# Editing a minibinder against an algal YCII-related protein

A tryptophan on a β-strand is the most distinctive residue of this site, which also takes in a neighbouring strand, a loop and helical surface. The target is a YCII-related domain-containing protein from core chlorophytes, and the binder is a helical minibinder of 86 residues.

Target sequence: MASAAAAPPPTKYFLLEYKYVPDILEKRGPFRAAHIEGAKKQAEAGKMVLGGAFGESPEGALFVFRDTTAEEVEKFVQADPYVQNGLVPSWKIKPYAVVVGPHA

Starting binder: SESEREELREAARIIREAEIEDMPDEDRALLNKFAYGNASNLSREELERLLRSLRRAARRFRERGDEEAAEAAMRIVRRVERALAF

Backbone model:
Amino acid sequence: MASAAAAPPPTKYFLLEYKYVPDILEKRGPFRAAHIEGAKKQAEAGKMVLGGAFGESPEGALFVFRDTTAEEVEKFVQADPYVQNGLVPSWKIKPYAVVVGPHA
Amino acid sequence: SESEREELREAARIIREAEIEDMPDEDRALLNKFAYGNASNLSREELERLLRSLRRAARRFRERGDEEAAEAAMRIVRRVERALAF
Repeated sequence: MASAAAAPPPTKYFLLEYKYVPDILEKRGPFRAAHIEGAKKQAEAGKMVLGGAFGESPEGALFVFRDTTAEEVEKFVQADPYVQNGLVPSWKIKPYAVVVGPHA
Repeated sequence: SESEREELREAARIIREAEIEDMPDEDRALLNKFAYGNASNLSREELERLLRSLRRAARRFRERGDEEAAEAAMRIVRRVERALAF
């Protein structure tokens, strides 16, 4: 009886980093609810482990995606009202190896 | 059209991944509005600024031998020129 099913494939993680415009706090208001809702849906689907802003202004955002592909992360970026409205000049998507913490 | 929008987004991805030299963040933001958002929300002045920046980017890609990125930049240039003609 054992459920000796094959080991699941390793979870794939991706790091998404946004760079924000310097006046992000002044400009984000009309788009913030939809931006946060999009991230929350990813988290509810088990696809986003962590999402937040960094720096004093803030300077950018960092998102850790899981169980997904670079293409799916790219779709999230392209649909993000922050990106669509010019608040995010640039971003990077990178494979991410988790070696410590509750998700290791 | 859907196909034209997909081609525009692919061109924008190509030049982003090739790493655009010396493009100010303000111009990068205009590119993202144009390629991923609603292009009609850019003013004539913003379109003209974006056009100058993309032409410069295409020239720099050619100078370093990146013909694919240069061609992608010029595809976006043609879309901006079309928007300005409207």

The tryptophan is target W91, and binder R16, N32 and Y36 all lie against it. R16 belongs to binder helix 1, while helix 2 supplies the rest of the interface, from D25 to Y36.

All structures and outcomes here are computed, so a prediction rather than an experiment decides each ranking. Every edit is made in the binder, and each design is compared with the baseline, the best design up to that point.

## 1. R16N

Binder R16 forms a salt bridge with target E74 and rests against target W91. With asparagine in its place, the design ranks worse.

N16 still touches W91 and hydrogen-bonds to its backbone, while binder R13 and Y36 pick up contacts with target E74 and V83, respectively. These gains apparently do not make up for the salt bridge, which a short, neutral side chain cannot form. The baseline is unchanged.

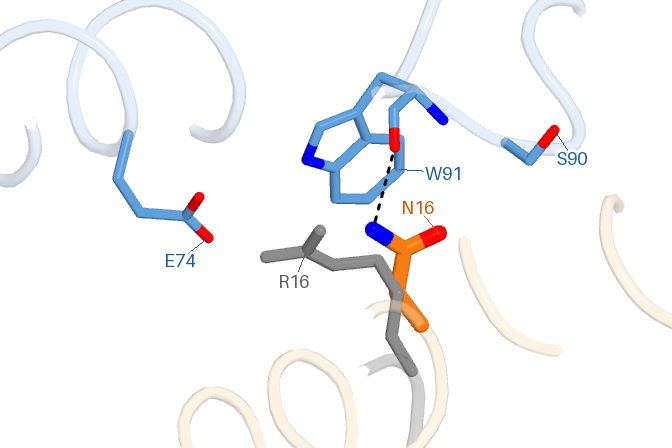
R16N near target E74, S90 and W91, with the old side chain in gray, the new one in orange and target residues in blue. Each close-up shows one of several predicted models, with close polar atoms joined by dashes; the text follows the consensus of the predictions, so the two can differ.

## 2. A29Y

Binder A29, in helix 2, sits against G86 of the target loop. The tyrosine variant ranks far worse and is dropped.

It yields no reliable model of the complex. Glycine has no side chain, so the helix can come close to the target backbone here, probably too close to admit an aromatic ring.

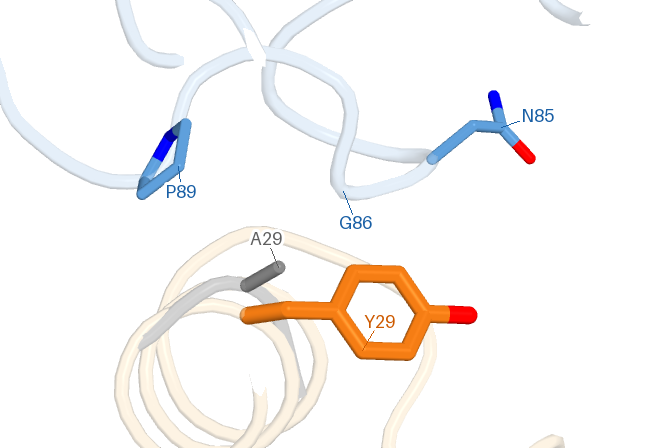
A29Y with target N85, G86 and P89.

## 3. N32Y/Y36V

Binder N32 hydrogen-bonds to the backbone of target V88 and P89 and touches W91. One turn along, binder Y36 lies against target Q78, Q84 and W91. Editing both gives a design that ranks far worse, and neither edit is kept.

Its position on the target is uncertain. Tyrosine is unlikely to reproduce the compact amide's hydrogen bonds, and valine covers much less surface than an aromatic ring, but the two effects cannot be separated.

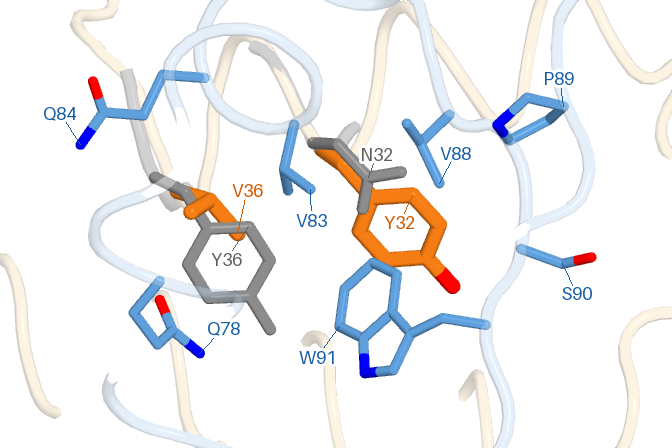
N32Y/Y36V with target Q78, V83, Q84, V88, P89, S90 and W91.

## 4. R16Y

Tyrosine replaces the binder arginine that pairs with target E74 and leans on W91. The result ranks far worse, so R16 stays.

No dependable bound arrangement emerges. Like asparagine, tyrosine lacks a charge to offer E74, and its rigid ring may also fit poorly where arginine can bend.

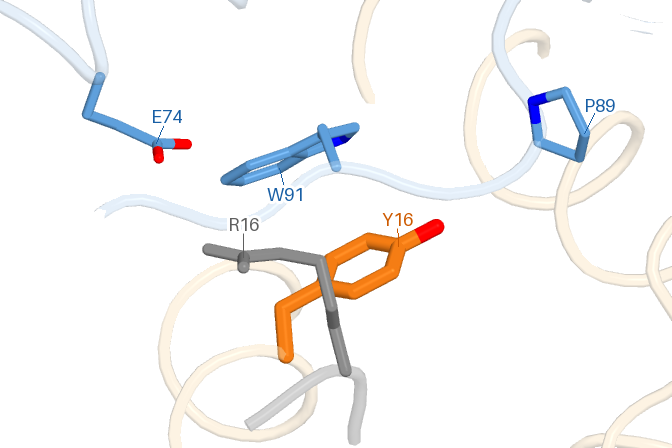
R16Y with target E74, P89 and W91.

## 5. K33A

Binder K33, in helix 2, touches target N85 and G86 without forming a salt bridge. Shortened to alanine, it gives a design that ranks better and becomes the baseline.

A33 keeps the N85 contact but not the one with G86, and binder A29 now also reaches target P89. Removing a long, unpaired charged side chain may let the helix settle more snugly against the loop. Alanine also favors helical structure.

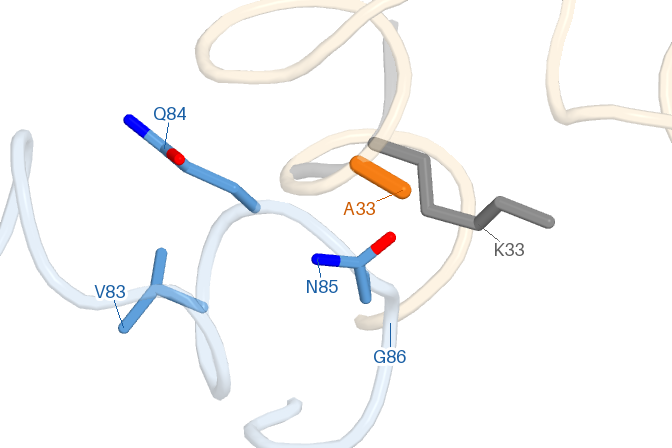
K33A with target V83, Q84, N85 and G86.

## 6. D25E

Binder D25, in helix 2, forms a salt bridge with target K19 and touches P89. Glutamate keeps the charge and adds a methylene group. This design ranks worse and is set aside.

E25 makes the same contacts, salt bridge included, so they do not explain the decline. The shorter, less flexible aspartate may simply match the spacing more closely.

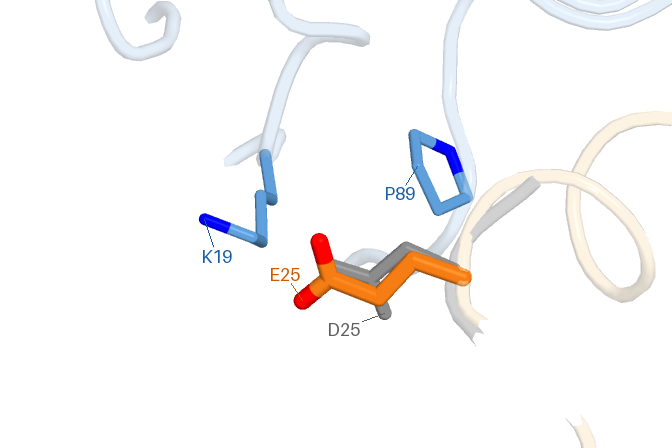
D25E with target K19 and P89.

## 7. R28E

Binder R28, also in helix 2, lies against target P89. Reversing its charge leaves the design ranking worse, and arginine is retained.

E28 still touches P89, so no lost contact accounts for this. One possibility is repulsion within the binder, since the new acid sits a turn away from D25.

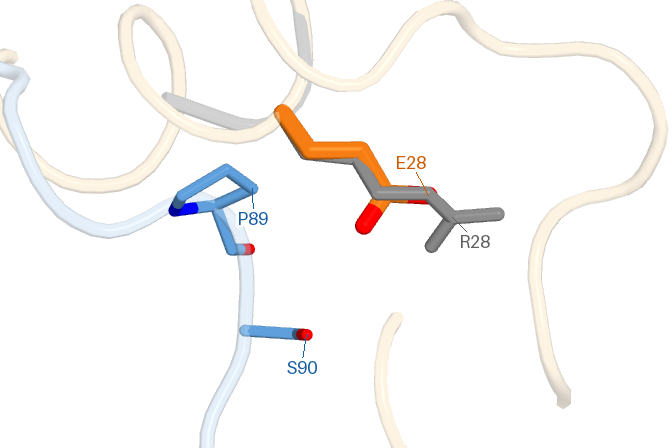
R28E with target P89 and S90.

## 8. A29L/N32R

In the baseline, binder A29 touches target G86 and P89, and binder N32 bonds to the V88 and P89 backbone beside W91. With both side chains enlarged, the design ranks far worse and is discarded.

The prediction offers no trustworthy placement. Leucine could crowd the loop, as suspected for tyrosine at 29, and arginine may be too long to bond as asparagine does. Either or both could be responsible.

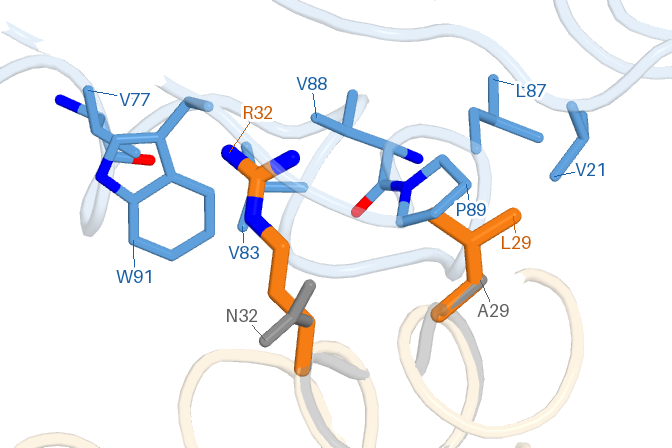
A29L/N32R laid onto the earlier design's pose, with target V21, V77, V83, L87, V88, P89 and W91.

## 9. N32V/Y36G

Binder N32 contacts target V88, P89 and W91. Binder Y36 touches target Q78 and W91 and, in this baseline, has a backbone hydrogen bond with Q84. The double edit ranks far worse, leaving the baseline in place.

The complex cannot be modelled with confidence. Valine's side chain cannot hydrogen-bond, while glycine removes the ring and tends to loosen a helix. The share due to each is unknown.

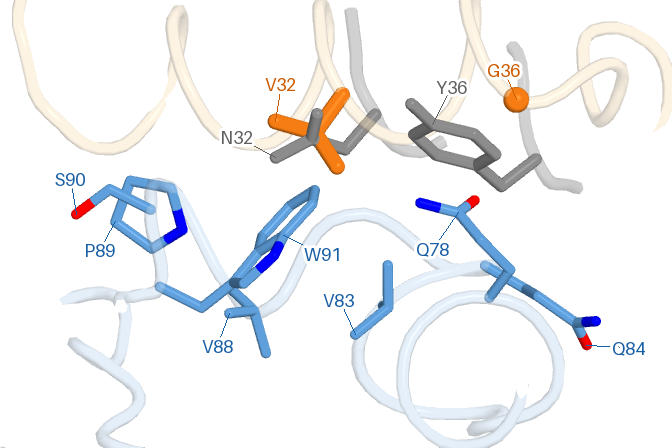
N32V/Y36G with target Q78, V83, Q84, V88, P89, S90 and W91.

## 10. G37S

Binder G37, in the loop after helix 2, only grazes target Q84. With serine here the design ranks worse, so glycine stays.

S37 rests against Q84, and both it and binder N41 hydrogen-bond to the Q84 backbone. However, the salt bridge between binder R16 and target E74 disappears. The new bonds may shift the binder at the expense of a more valuable interaction.

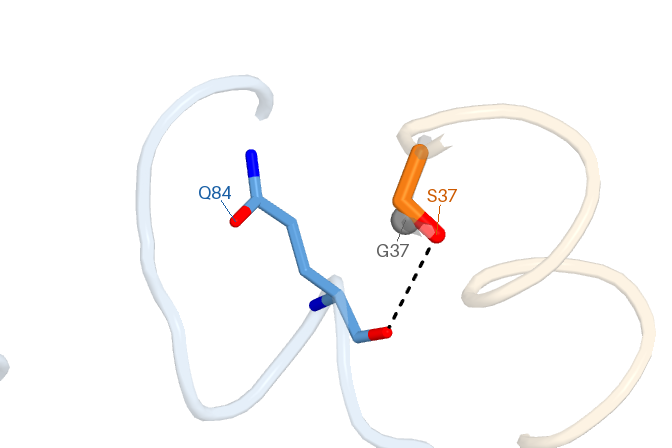
G37S with target Q84.

## 11. R28K/F86Q

Binder R28 touches target P89, whereas F86, the binder's C-terminal residue, has no consistent contact with the target. The combination ranks better, and both edits enter the baseline.

K28 still lies against P89, and binder Q86 remains off the interface, so the contacts offer no explanation. Lysine preserves the positive charge with a slimmer tip, and glutamine makes the terminus more polar, but neither can be credited alone.

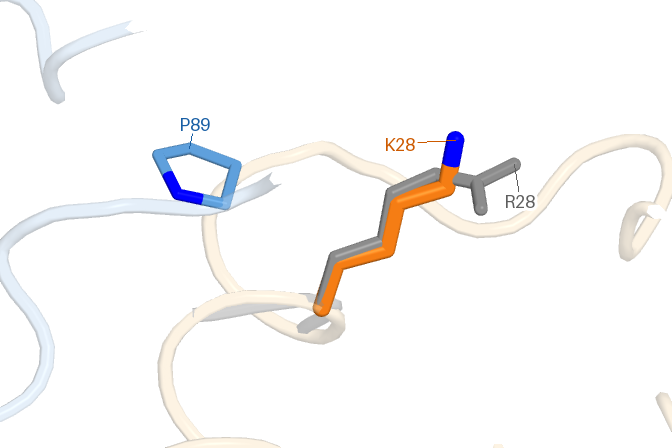
R28K with target P89.

## 12. V77I

Binder V77 lies in helix 4 and makes no persistent contact with the target. The isoleucine variant ranks about the same and is not carried forward.

I77 also stays clear of the target, although binder Y36 gains a contact with target V83. A similar hydrophobic side chain away from the interface probably disturbs little.

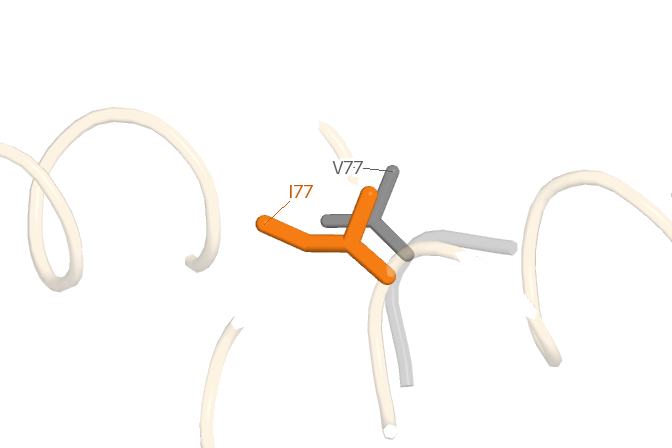
V77I, with no target residue close enough to be drawn.

## 13. N32S

Binder N32, which hydrogen-bonds to the backbone of target V88 and P89 and touches W91, is now edited alone. Serine ranks far worse, and asparagine is kept.

S32 merely brushes target V83, V88, P89 and W91, and binder A33 loses its contact with target N85. The hydroxyl appears too short to stand in for the amide, which can both donate and accept hydrogen bonds at greater reach. Losing N32 could therefore be enough to explain designs 3, 8 and 9, without clearing their other edits.

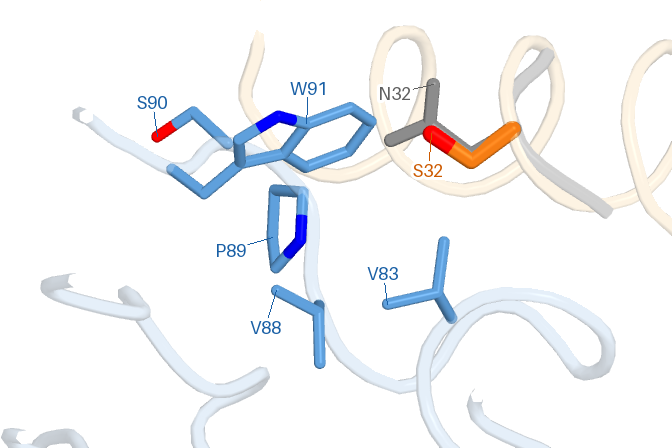
N32S with target V83, V88, P89, S90 and W91.

## 14. A33E

Binder A33 sits against target N85. Glutamate at this position ranks far worse, and the baseline keeps alanine.

No convincing complex is predicted. Since alanine outranks both lysine and glutamate, the position seems to prefer a small, neutral residue. An acid may be especially unwelcome near the backbone carbonyls at the end of a target helix.

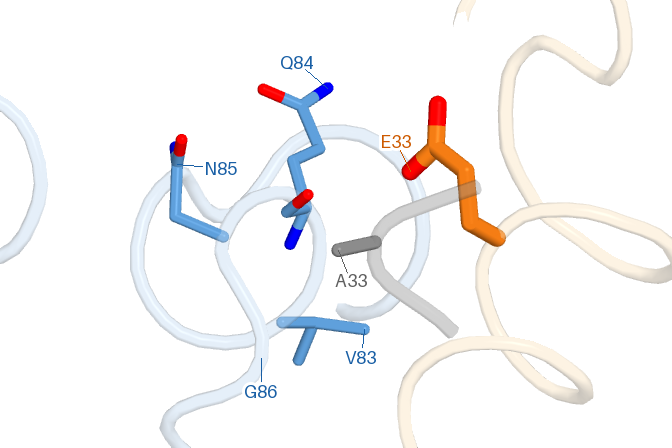
A33E with target V83, Q84, N85 and G86.

## 15. D25N/K28A

Binder D25 pairs with target K19, and both D25 and binder K28 touch target P89. Neutralizing the two gives a design that ranks worse and is not adopted.

N25 and A28 both still reach P89, and binder Y36 adds a contact with target V83, but position 25 loses K19 altogether. The missing salt bridge is a plausible cause, though K28A may contribute.

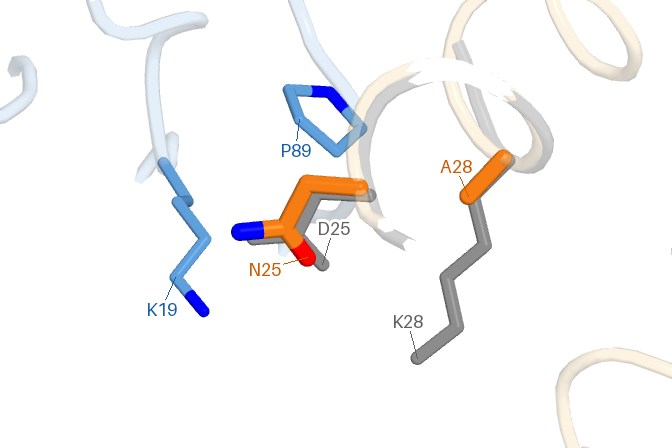
D25N/K28A with target K19 and P89.

## 16. R9H

Binder R9, in helix 1, makes only glancing contact with target Q78. With histidine, the design ranks better and takes over as the baseline.

H9 is just as marginal a neighbour of Q78, so the contacts leave the gain unexplained. A shorter, mostly neutral side chain may be easier to accommodate at the rim.

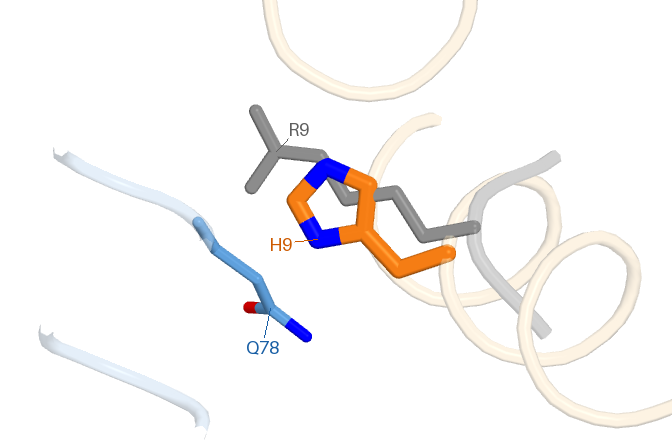
R9H with target Q78.

## The final design

The best design overall is design 16, which carries R9H/R28K/K33A/F86Q. It ranks far better than the starting binder, and its interface is predicted with confidence.

Final binder: SESEREELHEAARIIREAEIEDMPDEDKALLNAFAYGNASNLSREELERLLRSLRRAARRFRERGDEEAAEAAMRIVRRVERALAQ

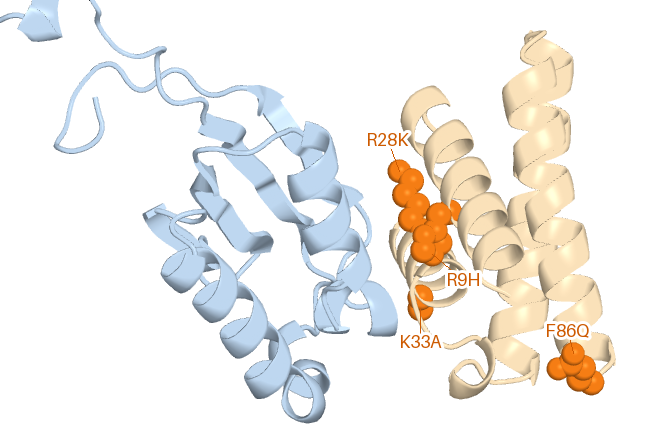
The whole final complex, with the target in pale blue, the binder in pale orange and side chains that differ from the start as orange spheres.

## What this target wants from a binder

The predictions favor an asparagine at binder position 32, hydrogen-bonded to the backbone of target V88 and P89 and lying against W91. Every design that replaces it ranks far worse. Binder Y36 covers target Q78 and W91 and bonds with Q84, though it is only ever edited together with N32, so its own importance remains uncertain.

Two salt bridges flank this centre: binder R16 with target E74, and binder D25 with target K19, where aspartate outranks glutamate. Alanine is favored at binder positions 29 and 33, facing target N85, G86 and P89. At binder position 28, beside target P89, a basic residue outranks an acid. Histidine outranks arginine at binder position 9, for reasons that remain unclear.

The predictions argue against bulk at binder position 29, long charged side chains at 33, neutral replacements at 16, and extra hydrogen bonds near target Q84 that come at the cost of the E74 salt bridge.